The target is the bacterial small ribosomal subunit protein uS7.

Target sequence: MSTTANAPKPKSNYKLGVYEEKFINYLMKQGKKTIARQIFTDTLDLIKERKKGADPLEVFKAAIEHAKPAIEVRPKRVGGAMYQVPRDVPPARQLMLAYRWILEAARHKKGSPMYKKLCDELMQASDNTGAAVKKKEDTHKMAQANKAFAHLARY

Starting minibinder sequence: DKKLEKAIKKARKSIKKLLKKYKDPIFFLAFNIPNDPRILLATVRRYEDGSYEIKWYLMDENGKIKRVQ

Co-folded model of the target and the binder:
């Protein structure tokens, strides 16, 4: 509630799509979706303030795309040994991981309300930087390393 | 190499937990080294007397693997 009695309504009414609504579900704690939606709306408002001329929904979408992993490692048993084997990540899991990593990264930031922490993380991820993108990059690096290591270990 | 020593210390803790959780005789594991392009690799072999052996390897940013220790 930020509207004064004589001011026009604020430009905080975003047309949220499926990706944003799913993200709000991950942001939500204990069924408190109204609080999570307010945090997300406050986050978008702050992105718009800090990055003038940009559509904050496009910033959000870019952040998600940069944080999605294409490949990860999964454990597999072969001949009494346990290996970590690279596997393609299905689209639904790519999205879930990106959401989780962005939220975890934001929650680990210090000294700010959640909407500010989430704004910082989303803007970083949209620029292909930040902790969530770092996690995606590390995941890809681990998948590649395990492909090479598995060949070495066979001999 | 302080980053590698710290990574090995953390990896040993993870390996101990894996050995309690799983009964497999051999594990092939990879670990990130924070703020380092290299990857720490380990093979873990469990013997029948309950002892285990860890061999450590290091993969550089070009994918070359070398035994360490």

All structures and outcomes below come from a structure prediction model, so real binding may differ.

## Trial 1: position 31

The starting design is the initial template, meaning the best design so far, on which each swap is made. The swap p.Phe31Leu falls in the binder's first strand. The model cannot place the template reliably on the target, so Phe31 has no known contacts.

The variant ranks worse and is dropped. Its placement is also uncertain, leaving no contacts to explain the result.

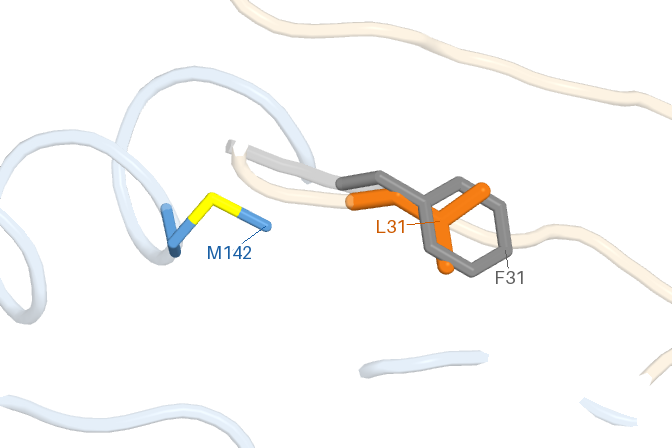
The swap p.Phe31Leu near target Met142, with the old side chain gray, the new one orange and the target blue. The close-ups each come from a single predicted structure, whose polar contacts are dashed; the text follows the consensus of the predictions, so the two can differ.

## Trial 2: position 31 again

With p.Phe31Lys, the same aromatic residue, still without assignable contacts, becomes long and positively charged.

This comes out behind in the prediction, and Phe31 stays. The binder again lacks a dependable placement. Since both leucine and lysine fall short, the ring may matter, perhaps to the binder's own fold.

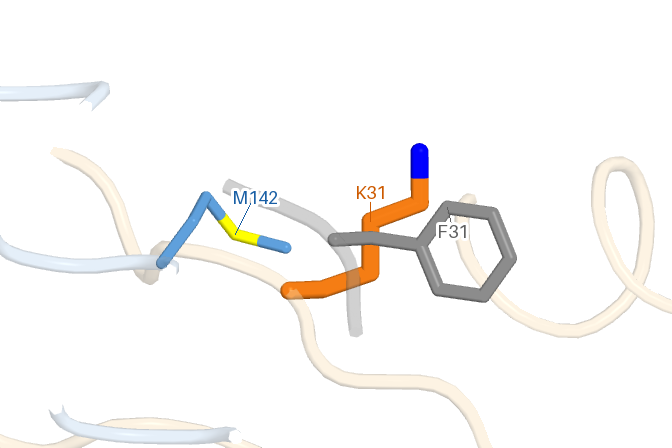
The swap p.Phe31Lys near target Met142.

## Trial 3: position 29

Also in the first strand, p.Leu29Ile moves a side-chain branch closer to the backbone. What Leu29 touches cannot yet be determined.

The ranking is about the same, so the template keeps leucine. Both residues are hydrophobic and equal in size, but with the complex still uncertain, this says little about the interface.

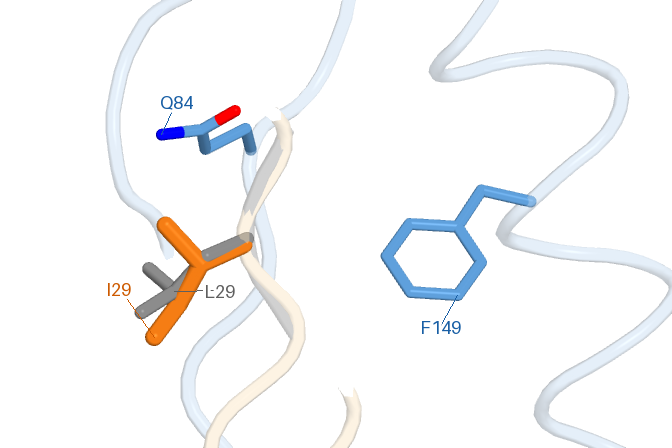
The swap p.Leu29Ile near target Gln84 and Phe149.

## Trial 4: position 27

The swap p.Phe27Leu puts a smaller aliphatic side chain in the first strand. Phe27 likewise has no contacts that can be trusted.

The change is predicted to strengthen binding, and the variant becomes the template. The model now places the binder with confidence, with Leu27 resting against target Met82. Leucine suits methionine's nonpolar side chain, and its smaller bulk may let the binder's strand settle beside the target's.

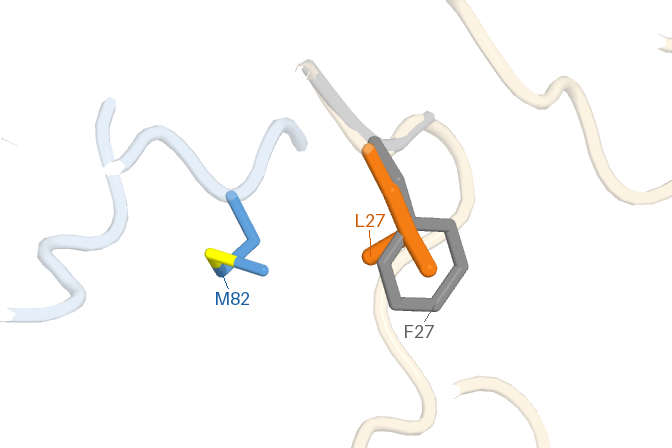
The swap p.Phe27Leu with target Met82.

## Trial 5: position 32

In the loop after the first strand, p.Asn32Trp replaces a small polar residue that touches Met142 on a target helix.

The variant comes out ahead in the prediction and is carried forward. Trp32 keeps the Met142 contact and extends to target Asp138 and Lys141. Its broad ring probably helps by covering both the methionine and the nonpolar stem of the lysine.

Other contacts shift too. The backbone hydrogen bond to target Lys141 passes from binder Asp36 to Pro37, binder Ile65 meets target Ala148, and binder Ile39 leaves Met142. Some of the benefit may come from this resettling.

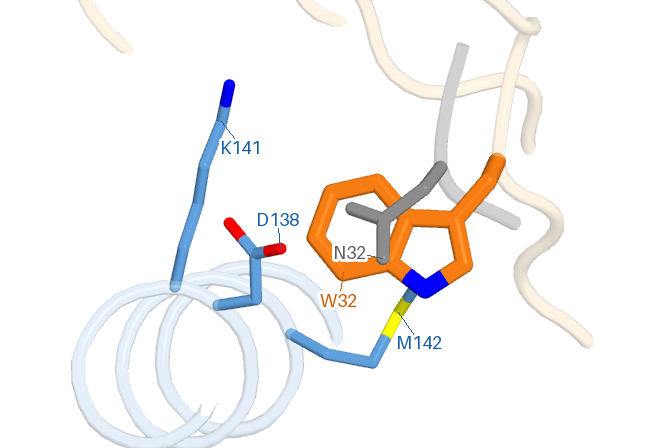
The swap p.Asn32Trp with target Asp138, Lys141 and Met142.

## Trial 6: positions 24 and 28

This trial combines p.Asp24Glu + p.Phe28His. Asp24, in a binder loop, forms a salt bridge with target Arg77 and also touches Ala81 and Met82. Phe28, in the first strand, lies against target Ala81, Tyr83, Phe149 and Ala153, and its backbone hydrogen-bonds to that of Met82.

Together they rank better, and both enter the template. Glu24 retains the salt bridge and the other contacts while adding target Gly80. His28 gives up Ala81 but keeps the rest, including the backbone bond. Binder Thr43 loses its close contact with Phe149.

Glutamate's extra length may suit the reach to Arg77, and histidine offers a smaller, more polar ring between the target's strand and helix. Neither swap is tried alone, so the credit cannot be divided.

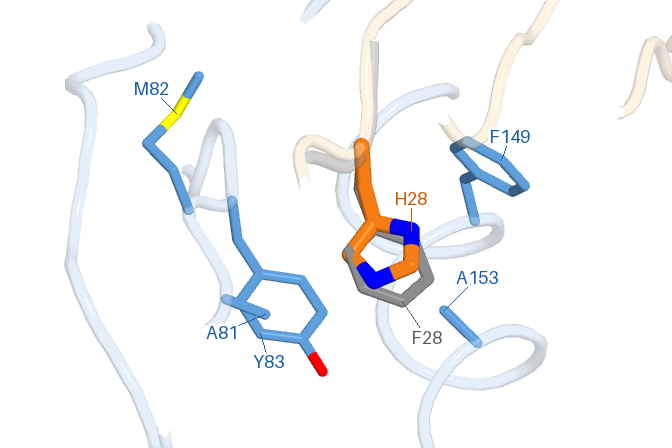
The swap p.Phe28His with target Ala81, Met82, Tyr83, Phe149 and Ala153.

## Trial 7: position 39

The swap p.Ile39Glu introduces a negative charge in the second strand, where Ile39 sits against Lys141 and Ala145 of the target helix.

Predicted binding weakens sharply, and the swap is discarded. The model can no longer settle on a placement for the binder. A nearby lysine might seem to invite glutamate, but this position probably needs nonpolar packing, and shielding a carboxylate from water against alanine would be costly.

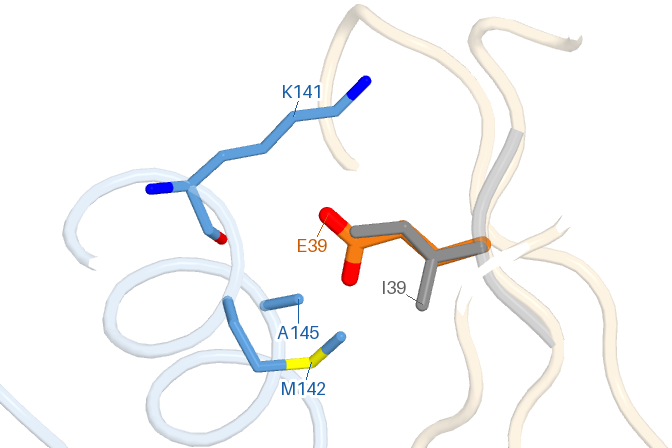
The swap p.Ile39Glu, overlaid on the earlier design's pose, with target Lys141, Met142 and Ala145.

## Trial 8: position 68

Near the binder's C-terminus, p.Val68Ile slightly enlarges a loop residue that has no consistent contact with the target.

The prediction is essentially unchanged, and valine remains. Ile68 also stays clear of the target, so its extra carbon presumably has nothing there to cover.

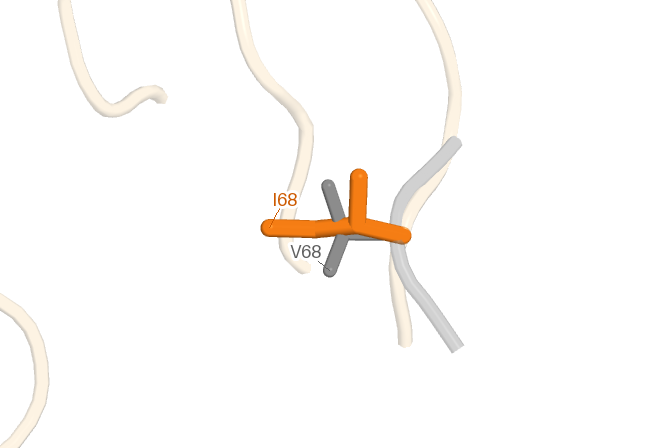
The swap p.Val68Ile, with no target residue close enough to show.

## Trial 9: position 64

The swap p.Lys64Asn removes a positive charge from the fourth strand. Lys64 does not regularly touch the target.

The variant ranks level with the template and is not adopted. Asn64 finds no partner either. Its neighbor Ile65 does touch the target, a reminder that adjacent strand residues usually point in opposite directions.

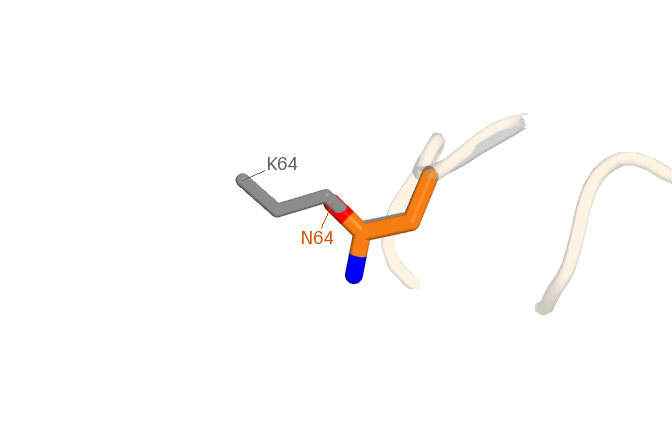
The swap p.Lys64Asn, with no target residue in range.

## Trial 10: positions 18 and 32

Here the swaps are p.Leu18Gln + p.Trp32Met. Leu18, in the binder's helix, has no lasting target contact, while Trp32 covers target Asp138, Lys141 and Met142.

The pair comes out behind in the prediction, so neither is kept. Gln18 remains off the interface and Met32 touches the same residues as tryptophan, but binder Tyr57 loses contact with target Phe149. Methionine may cover the patch less fully, or polar glutamine may disturb the binder's own packing. This trial cannot separate those possibilities.

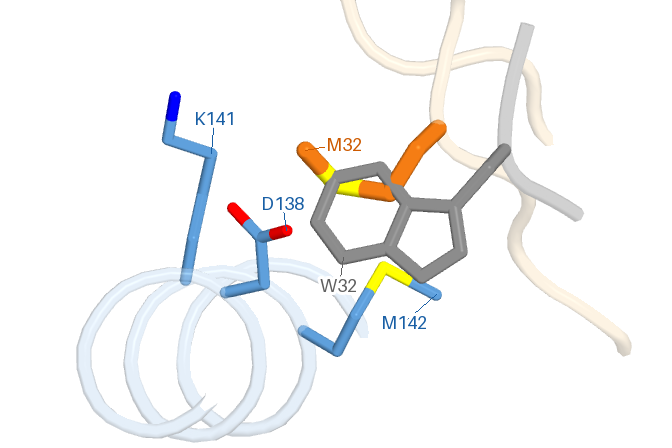
The swap p.Trp32Met with target Asp138, Lys141 and Met142.

## Trial 11: position 35

The swap p.Asn35Gly removes a side chain from the loop between the first and second strands. Asn35 makes no persistent contact with uS7.

Predicted binding holds about steady, and the template stands. Gly35 makes no such contact either, and the loop appears to tolerate the added flexibility.

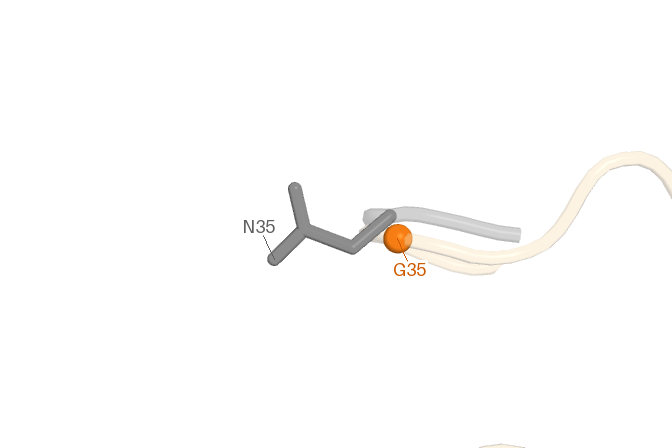
The swap p.Asn35Gly, with no target residue near enough to draw.

## Trial 12: position 53

In the third strand, p.Glu53Ser trades an acidic residue that does not engage the target for a small neutral one.

There is no clear change in rank, and Glu53 is retained. Ser53 is also off the interface, which suggests that this charge contributes little to the modelled binding.

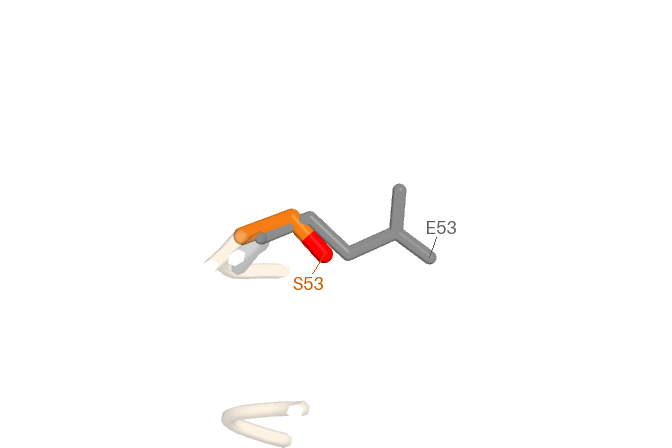
The swap p.Glu53Ser, with no target residue within reach.

## Trial 13: position 59

Further along that strand, p.Met59Ala shortens a side chain that leans on target Ala145.

The two designs rank about equally, and methionine stays. Ala59 only grazes Ala145, and binder Pro37 loses its hydrogen bond to Lys141. Meanwhile, binder Ile39 gains contact with target Met142, and binder Ile65 with Phe149. These gains may offset the losses, so touching the target need not make a side chain essential.

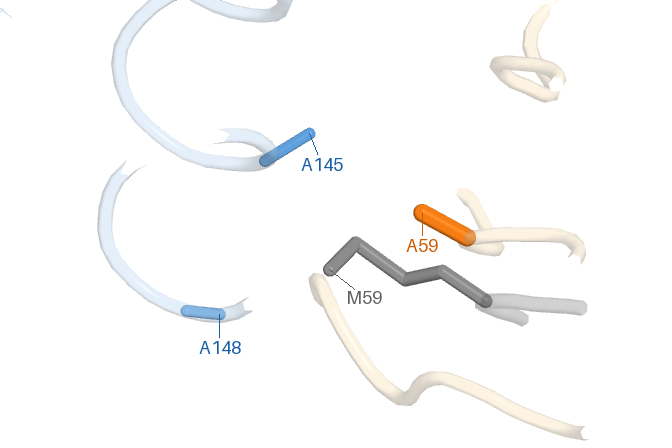
The swap p.Met59Ala with target Ala145 and Ala148.

## Trial 14: positions 29 and 59

This trial pairs p.Leu29Met + p.Met59Gln. Leu29 lightly brushes target Met82, Gln84 and Phe149, and Met59 rests on Ala145.

The variant ranks much worse, and both swaps are dropped. Met29 now lies against Gln84, while Gln59 makes only a glancing contact with target Ala148. Binder His28 gains a backbone hydrogen bond with Gln84 but leaves Ala153. The hydrogen bonds from binder Ile26 to target Gly80 and from binder Pro37 to target Lys141 disappear.

Alanine is tolerated at 59, so simply losing methionine is an unlikely explanation. A polar amide may fit poorly against the helix, or Met29 may shift the strand pairing. Either or both could be responsible.

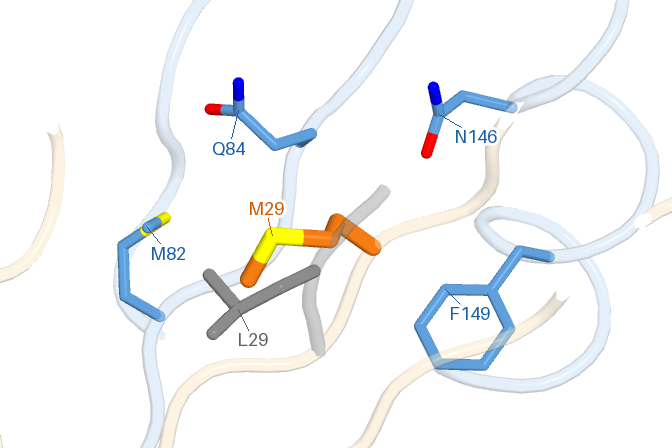
The swap p.Leu29Met with target Met82, Gln84, Asn146 and Phe149.

## Trial 15: position 30

The swap p.Ala30Asn places a larger, polar residue in the first strand, where Ala30 just reaches target Met142 and Asn146.

It comes out far behind in the prediction and is set aside. The binder's placement becomes unreliable, so no new contacts can be read. Alanine probably fits a tight space against the helix, where asparagine would crowd its neighbors or bury an amide without hydrogen-bond partners.

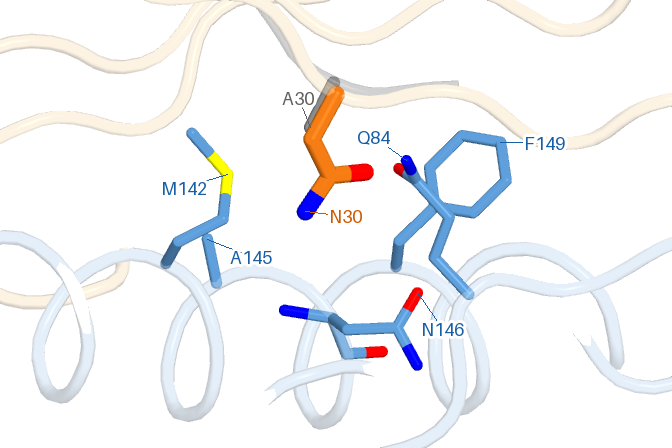
The swap p.Ala30Asn with target Gln84, Met142, Ala145, Asn146 and Phe149.

## Trial 16: position 43

In the second strand, p.Thr43Val exchanges a hydroxyl for a methyl group. Thr43 makes only faint contact with target Phe149.

The swap is predicted to weaken binding, so threonine is kept. Val43 sits more firmly against Phe149, but the backbone hydrogen bond between binder Ile26 and target Gly80 is lost, as in trial 14. Closer packing here may come at the expense of strand pairing.

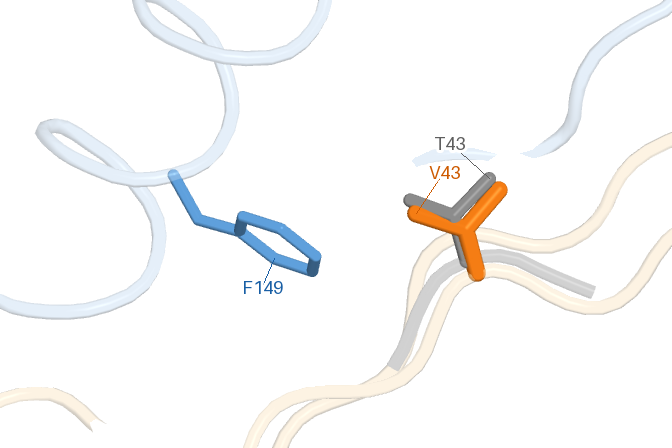
The swap p.Thr43Val with target Phe149.

## The resulting design

The best design is the template from trial 6, carrying p.Asp24Glu + p.Phe27Leu + p.Phe28His + p.Asn32Trp. It ranks far better than the start, and its interface is predicted with confidence.

Final sequence: DKKLEKAIKKARKSIKKLLKKYKEPILHLAFWIPNDPRILLATVRRYEDGSYEIKWYLMDENGKIKRVQ

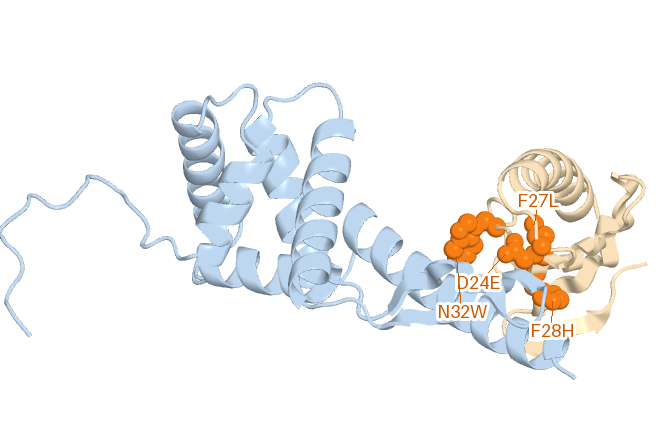
The final complex, with the target pale blue, the binder pale orange and the side chains that differ from the start as orange spheres.

## What this target wants

The predictions favor a binder that pairs with the target's strand while covering the neighboring helical surface. Binder Ile26 makes backbone hydrogen bonds with target Gly80 and Met82, and His28 with Met82. Around this pairing, Leu27 and Tyr22 lie against Met82, Pro25 meets Gly80, and acidic Glu24 forms a salt bridge with Arg77. At 27, leucine is preferred to phenylalanine. The ring of His28 sits against target Tyr83, Phe149 and Ala153, though its benefit is seen only together with Glu24.

On the helical surface, the predictions favor a large aromatic residue at 32 over target Asp138, Lys141 and Met142, a hydrophobic one at 39 against Lys141 and Ala145, and a small one at 30. Binder Leu41, Tyr57 and Ile65 cover the nonpolar patch formed by target Ala148, Phe149 and Leu152, while position 59 accepts methionine or alanine.

The changes to avoid are a negative charge at 39, a larger polar residue at 30, Met29 together with Gln59, and Gln18 together with Met32. Phe31 is also worth keeping, although it is tested only before the binder has a reliable placement. Added packing, as with Val43, is not favored when it comes with lost strand pairing, and the swaps tried off the interface at 35, 53, 64 and 68 make little predicted difference.